The binder covers a stretch of β-sheet, together with the loops at its edges, on a lipocalin-like domain-containing protein from Flavobacteriaceae. Nonpolar side chains and glycines occupy the middle of this surface, and polar and acidic residues surround them. The binder is a 76-residue minibinder that lays two helices against the sheet. All structures here are computed, and every statement about binding rests on a prediction for the interface rather than on a measurement.

Target sequence: MILCASCSNDEGGGDIDSSIVGRWSGTYSGDDRGIWTVTVSSSGSVSGTATSSFTQDSAPINGRVTNNGQLSATLGNSEDREFVGQLEENNEAMGTWIDTRRGQDGTWFGTKI

Starting binder sequence: QSRFKSFSEMLRAFLLFIEAYLRELKRRGLRHLRELREAARGFDRFMEIARRDLAAGERYFERFARRQLRRLRRRQ

Co-folded model of the target and the binder:
């Protein structure tokens, strides 16, 4: 019936700060323009989407965030399309995006939701 | 003392500089893959420094900006 005699709840450590974990969304602009949204897990995994206002096409955002809120992600699962920046404890987020295959770049801004 | 009162304020200023610099490079036909990657890496490095020490971040920002502006002058 019972009992895990050797269970421990002290598995964790190094988890992402709770001010960073959760859902974030905003806009991006520059050579392309649109909206983005991501979810940051407690392990620092980042997943989400960016949708172009010009084409209505969406691309996945996938990457990681550090304990310091530094985001390093890709768009469309492509090494040529970077989405990098900072998620801040004050619920603001900002950074750059670059598409090296198309020679395009811009910035992004957002907030925690 | 830093002219910026917060990490967020300085971060925004750095992004605006990069945006203006890359736009000017594009206008001059000098924006290539290397310049895009260098800007991204400079931003990443700036974030690491400025988060820990705002004054050090400001010094990095000034050096970075000076380097990029020298490159524009050489390319006239």
């Amino acid at each position: 019936m019972i009992l895990c005699a050797s269970c421990s709840n002290d598995e964790g450590g190094g988890d992402i700060d709770s001010s960073i974990v959760g859902r974030w969304s905003g806009t991006y602009s520059g050579d392309d323009r649109g909206i983005w949204t991501v979810t940051v897990s407690s392990s620092g995994s980042v997943s989400g989407t960016a949708t172009s206002s010009f084409t209505q096409d969406s691309a996945p955002i996938n990457g990681r965030v550090t304990n310091n809120g530094q985001l390093s992600a890709t768009l469309g699962n492509s090494e040529d399309r970077e989405f990098v920046g900072q998620l801040e404890e004050n619920n603001e987020a900002m950074g750059t995006w670059i598409d090296t295959r198309r020679g395009q770049d811009g910035t992004w801004f957002g907030t925690k939701i | 003392q830093s002219r910026f009162k917060s990490f967020s304020e300085m971060l925004r200023a750095f992004l605006l500089f990069i945006e203006a610099y890359l736009r000017e490079l594009k206008r001059r036909g000098l924006r290539h893959l290397r310049e895009l990657r260098e800007a991204a890496r400079g931003f990443d490095r700036f974030m690491e420094i400025a988060r820990r020490d705002l004054a050090a971040g400001e010094r990095y920002f000034e050096r970075f900006a000076r380097r990029q502006l020298r490159r524009l002058r050489r390319r006239q």

On the first helix of the starting binder, Leu11, Arg12 and Leu15 gather around target Met94, while Leu22 and Lys26 reach target Asp105 and Asp31, respectively. On the second, Phe43 lies over target Gly85 and Gly95, with binder Leu36 and Met47 covering the sheet on either side. Each round compares one binder mutation with the reference, the best design so far, which is initially the starting sequence.

In round 1, Leu15Phe decreases predicted affinity and is not kept. Leu15, on the first helix, sits against target Met94, Gly95 and Phe109, whereas the phenylalanine variant cannot be placed on the target with confidence. Both side chains are hydrophobic, so the difficulty may lie in fitting a larger, rigid ring between helix and sheet.

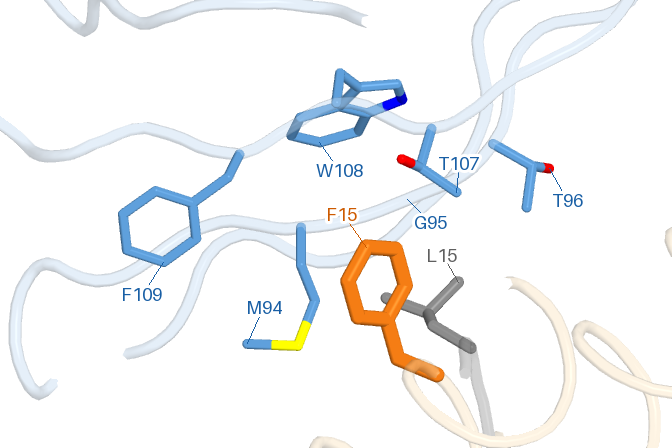
Leu15Phe near target Met94, Gly95 and Phe109, with the old side chain in gray, the new one in orange and target residues in blue. The close-ups each come from a single predicted structure, whose polar contacts are dashed; a bond that most other predictions lack is treated as absent in the text.

Round 2 tests Leu22Ser, and predicted affinity increases. Leucine at this first-helix position rests against target Asp105, and serine forms a hydrogen bond with it instead. A small hydroxyl group is plausibly a better neighbor for a carboxylate than a hydrocarbon is. Binder Lys26 also gains a salt bridge to Asp105, and binder Arg37 meets target Thr100, while binder Arg31 loses its salt bridges to target Asp31 and Asp105 and its hydrogen bond to the target Gly103 backbone. The variant becomes the reference.

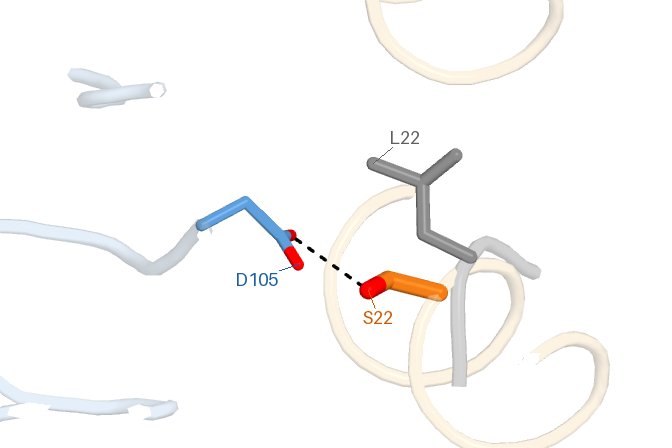
Leu22Ser beside target Asp105.

With Leu11Gln in round 3, predicted affinity decreases, so leucine stays. Leu11, on the first helix, lies against target Gln86 and Met94; glutamine instead contacts target Glu88 and hydrogen-bonds to it. Several polar contacts appear elsewhere, but binder Phe7, Ser8 and Leu36 lose their respective contacts with target Gln86, Glu88 and Ile98. The new polar interactions apparently do not make up for the lost nonpolar packing.

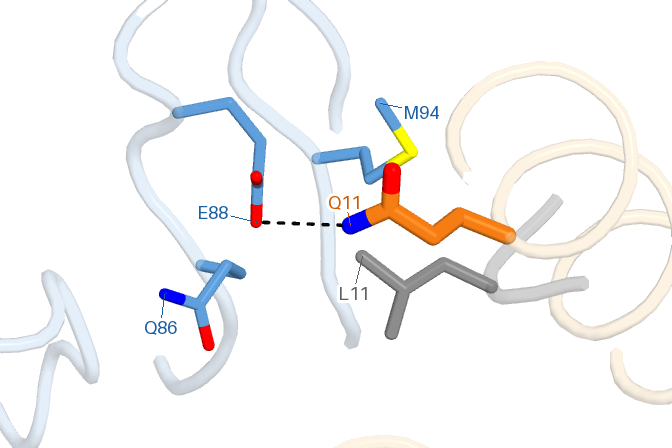
Leu11Gln with target Gln86, Glu88 and Met94.

Phe7Tyr, in round 4, increases predicted affinity and is carried forward. Near the start of the first helix, phenylalanine leans on target Gln86. Tyrosine preserves that contact and adds a hydrogen bond to the same residue, which probably accounts for the gain: a polar interaction is added without giving up the ring.

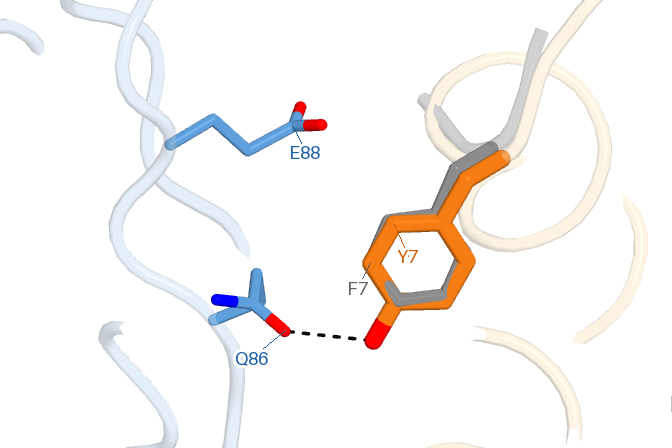
Phe7Tyr next to target Gln86 and Glu88.

Round 5 introduces Leu11Glu, which sharply decreases predicted affinity and is discarded. In the reference, Leu11 touches target Gln86, Glu88 and Met94. The variant has no reliable bound arrangement, but a likely explanation is that glutamate both removes hydrophobic surface from Met94 and brings a negative charge close to Glu88.

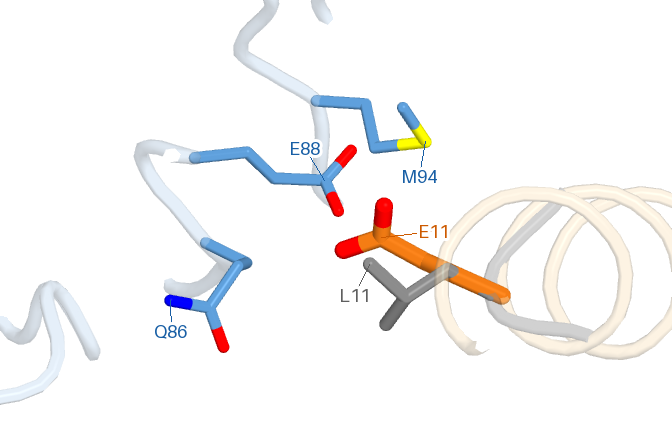
Leu11Glu, with the variant overlaid on the earlier design's pose, near target Gln86, Glu88 and Met94.

In round 6, Glu19His causes a large decrease in predicted affinity, and the reference is unchanged. Glu19 lies on the first helix and has no persistent partner on the target, yet the histidine variant cannot be positioned with any certainty. The contacts do not explain this result.

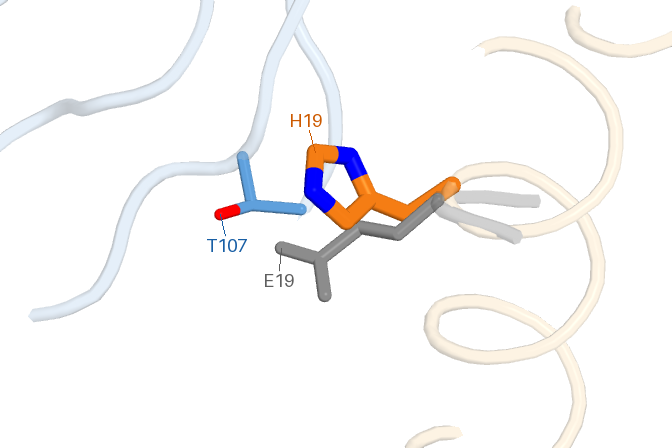
Glu19His and target Thr107.

For Leu11Tyr in round 7, predicted affinity decreases greatly, and leucine is retained. Of leucine's three target partners, Gln86, Glu88 and Met94, tyrosine keeps only Met94. Binder Arg12 gains contact with target Phe109, but binder Tyr7 comes away from Gln86 and binder Ser8 loses its hydrogen bond to Glu88. The bulky ring seems to fit poorly enough to disturb its neighbors along the helix.

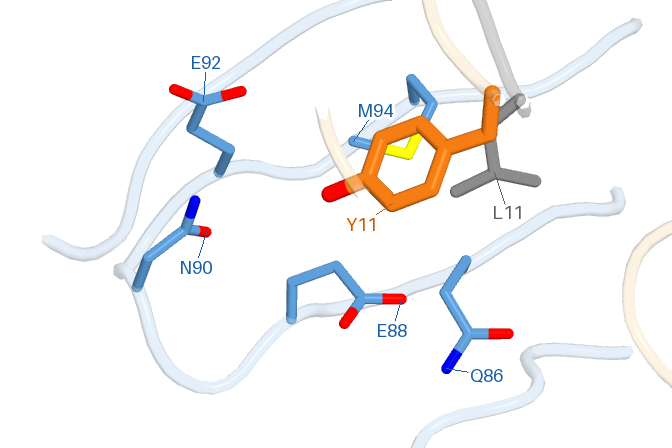
Leu11Tyr among target Gln86, Glu88, Asn90, Glu92 and Met94.

Round 8 examines Arg31Leu. Predicted affinity decreases steeply, and the mutation is dropped. Binder Arg31, in the loop between the two helices, only grazes target Gly103 in the reference, and leucine makes no lasting contact. Direct contacts therefore say little about the loss, although removing a positive charge near an acidic part of the target may contribute.

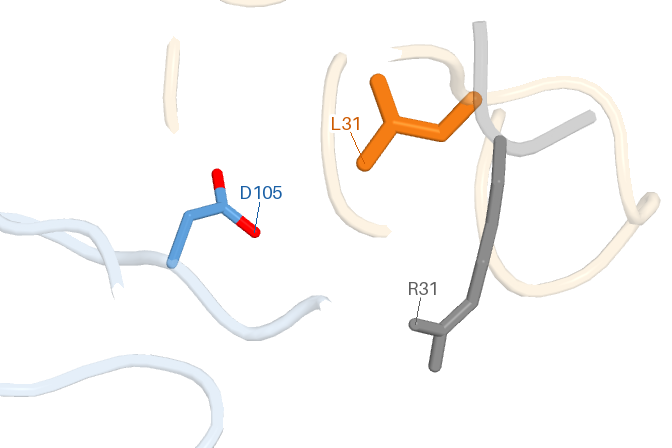
Arg31Leu near target Asp105, with the old binder overlaid on the new pose.

In round 9, Ala40Val produces a large increase in predicted affinity. Alanine at this second-helix position makes no consistent contact with the target, whereas valine reaches target Val84 and Ile98. Its two extra methyl groups probably fill a gap over this hydrophobic patch and shield it from water. Val40 joins Tyr7 and Ser22 in the reference.

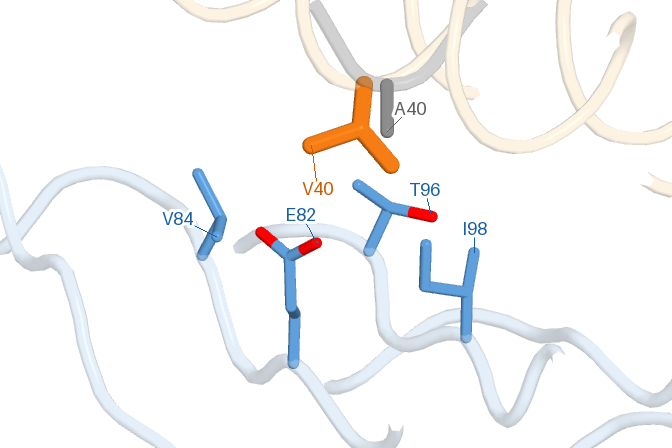
Ala40Val with target Glu82, Val84, Thr96 and Ile98.

Phe43Ile follows in round 10 and strongly decreases predicted affinity. From the second helix, Phe43 spans target Val84, Gly85, Gly95 and Thr96, and isoleucine retains only Thr96. Glycines leave the sheet's backbone exposed, and a broad aromatic ring presumably covers that floor better than a shorter, branched side chain. Binder Arg51 gains a hydrogen bond to the backbone of target Asn68, evidently too little to compensate. Phe43 stays.

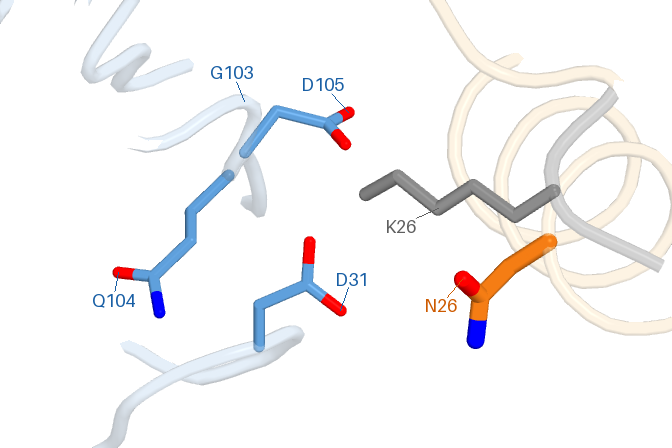
Lys26Asn near target Asp31, Gly103, Gln104 and Asp105.

A correction to the order is needed here: Phe43Ile belongs to round 11, and round 10 is Lys26Asn, which greatly decreases predicted affinity against the same reference. Lys26, late in the first helix, forms salt bridges with target Asp31 and Asp105, and the asparagine variant yields no dependable complex. A short, neutral amide probably cannot replace a long, positive side chain between two carboxylates. Neither Lys26Asn nor Phe43Ile is carried forward.

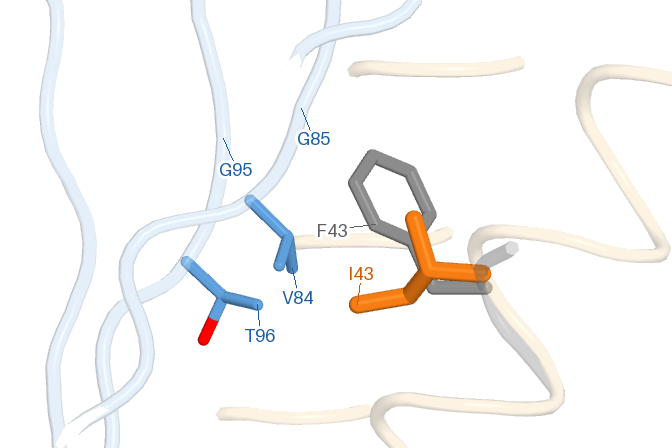
Phe43Ile over target Val84, Gly85, Gly95 and Thr96.

In round 12, Arg51Pro leaves predicted affinity about the same and is not adopted. Arg51, on the second helix, contacts target Asn68 and hydrogen-bonds to target Gln70, while proline merely brushes Asn68. Binder Leu15 and Val40 also lose contact with target Thr96 and Val84, respectively. The tolerance of so different a residue suggests that the arginine's contacts at this edge contribute little.

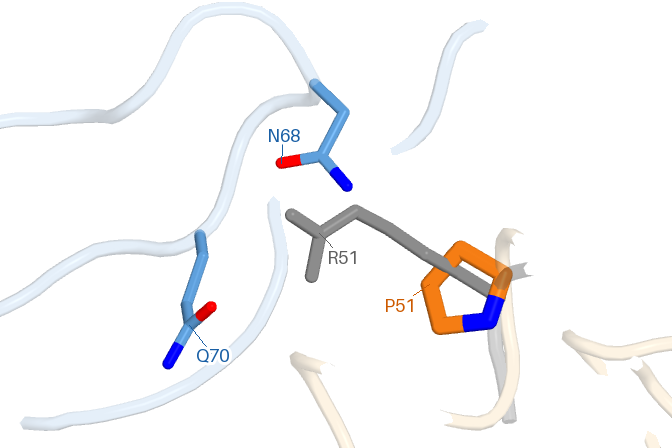
Arg51Pro beside target Asn68 and Gln70.

Round 13 tests Leu15Ala, and predicted affinity decreases markedly. Leucine fits against target Met94, Gly95 and Thr96, whereas alanine only skims target Gly95, Thr96 and Thr107. Binder Arg12 loses its contact with Met94 and its salt bridge to target Glu92, although other first-helix residues pick up new contacts. Taken with Leu15Phe, this suggests a space suited to a medium-sized hydrophobic side chain. The reference keeps leucine.

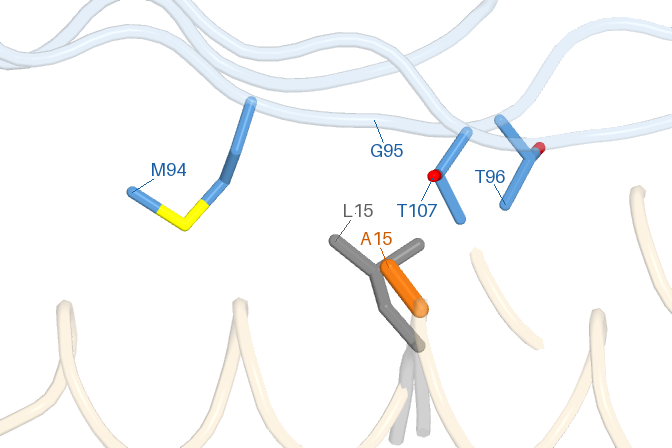
Leu15Ala with target Met94, Gly95, Thr96 and Thr107.

Lys26Tyr, in round 14, brings a large decrease in predicted affinity and is set aside. Lysine pairs with target Asp31 and Asp105, but with tyrosine the binder's placement becomes uncertain. Since a large neutral residue fares poorly, as a small one does, the positive charge is probably what matters here.

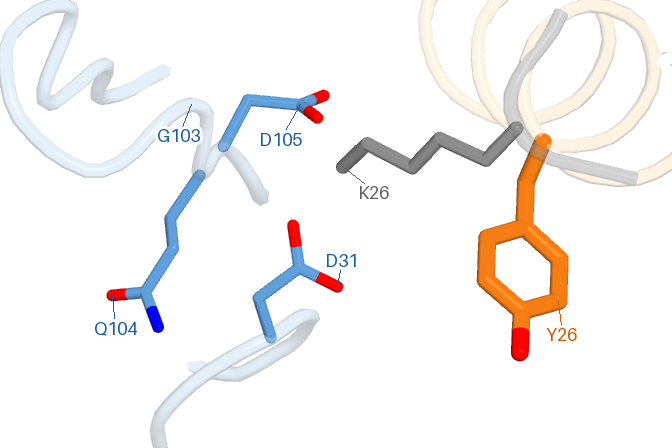
Lys26Tyr, with the variant overlaid on the earlier design's pose, near target Asp31 and Asp105.

With Ser22Asp in round 15, predicted affinity decreases sharply, and serine remains. Ser22 hydrogen-bonds to target Asp105, while the aspartate variant gives no trustworthy binding geometry. A charged aspartate cannot donate that hydrogen bond and would be expected to repel the target carboxylate, so polarity alone does not seem sufficient.

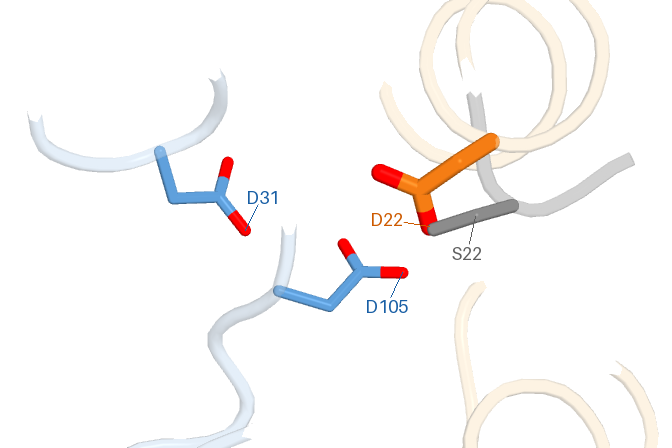
Ser22Asp near target Asp31 and Asp105.

Round 16 introduces Leu11Asn, for which predicted affinity decreases substantially. Asparagine hydrogen-bonds to target Glu88 and still touches target Met94, but lacks leucine's packing against target Gln86 and Glu88. Binder Phe43 also loses contact with target Thr96. Leucine is kept, and its advantage over glutamine, glutamate, tyrosine and asparagine suggests that both its shape and its nonpolar character count.

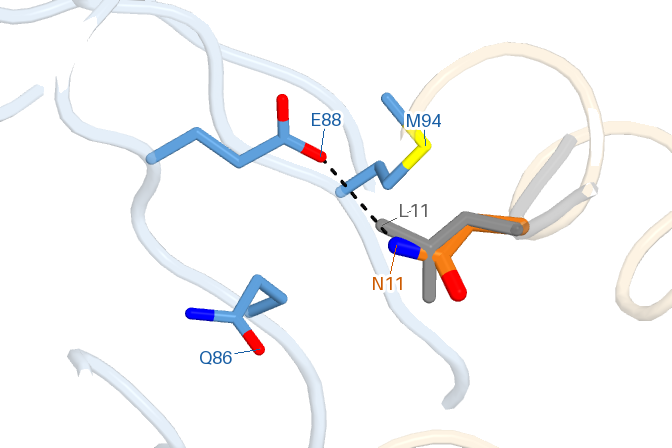
Leu11Asn with target Gln86, Glu88 and Met94.

In round 17, Asp44Gln increases predicted affinity and enters the reference. Asp44, on the second helix, has a backbone hydrogen bond with target Gln70, whereas glutamine makes only glancing contact with target Gln70, Ser72 and Val84. Farther away, binder His32 gains contact with target Gly103. These changes do not clearly explain the gain, which may reflect the removal of a negative charge facing an acidic target.

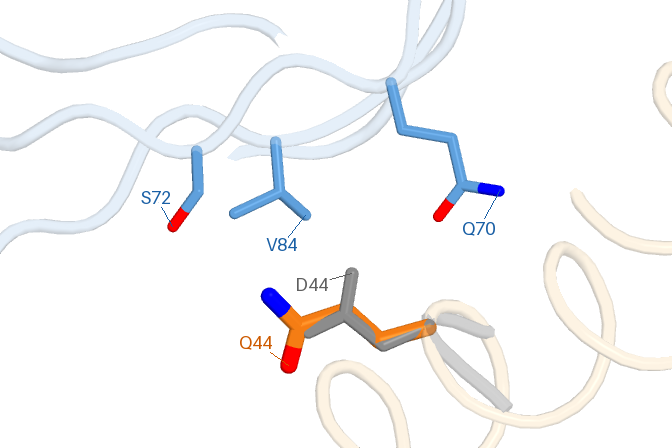
Asp44Gln beside target Gln70, Ser72 and Val84.

Glu48Leu, in round 18, leaves predicted affinity essentially unchanged and is not retained. Glutamate and leucine at this second-helix position both scarcely reach target Gln70. The site may be too peripheral for its charge or hydrophobicity to matter much.

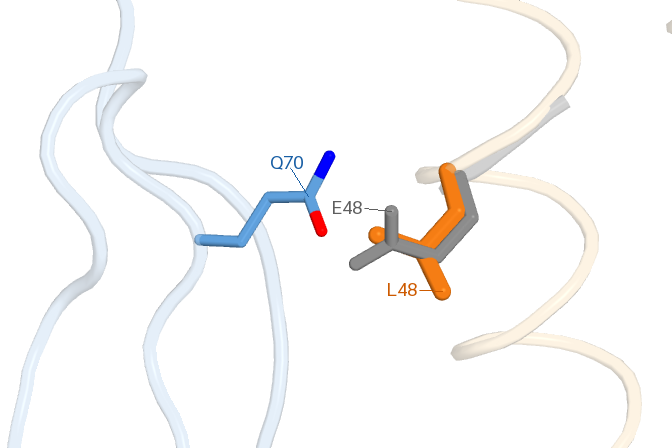
Glu48Leu and target Gln70.

The best design of the series is Phe7Tyr/Leu22Ser/Ala40Val/Asp44Gln. Its predicted affinity is far higher than that of the starting binder, and its interface is modelled with confidence.

Final binder sequence: QSRFKSYSEMLRAFLLFIEAYSRELKRRGLRHLRELREAVRGFQRFMEIARRDLAAGERYFERFARRQLRRLRRRQ

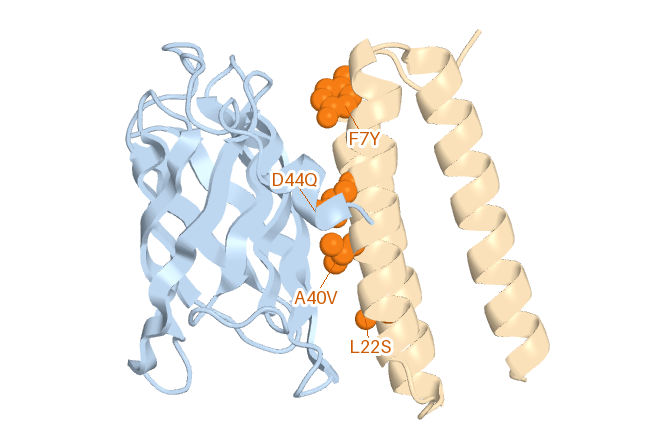
The whole final complex, with the target in pale blue, the binder in pale orange and the side chains that differ from the start as orange spheres.

The predictions favor a binder that covers the middle of this sheet with closely fitted nonpolar side chains: leucines at positions 11 and 15 around target Met94, valine at 40 against target Val84 and Ile98, and phenylalanine at 43 over target Gly85 and Gly95. Around that center they favor matched polar partners, with tyrosine at 7 for target Gln86, a small hydrogen-bond donor at 22 for target Asp105, and lysine at 26 for target Asp31 and Asp105. Glutamine is preferred to aspartate at binder position 44. Binder Glu19 and Arg31 are worth keeping despite their sparse contacts, while positions 48 and 51 each tolerate the one substitution tried.

The predictions disfavor polar or bulky replacements for binder Leu11, a much larger or smaller residue at 15, loss of the ring at 43, a neutral residue at 26 or 31, and a negative charge at 11 or 22, where it would face the target's own carboxylates.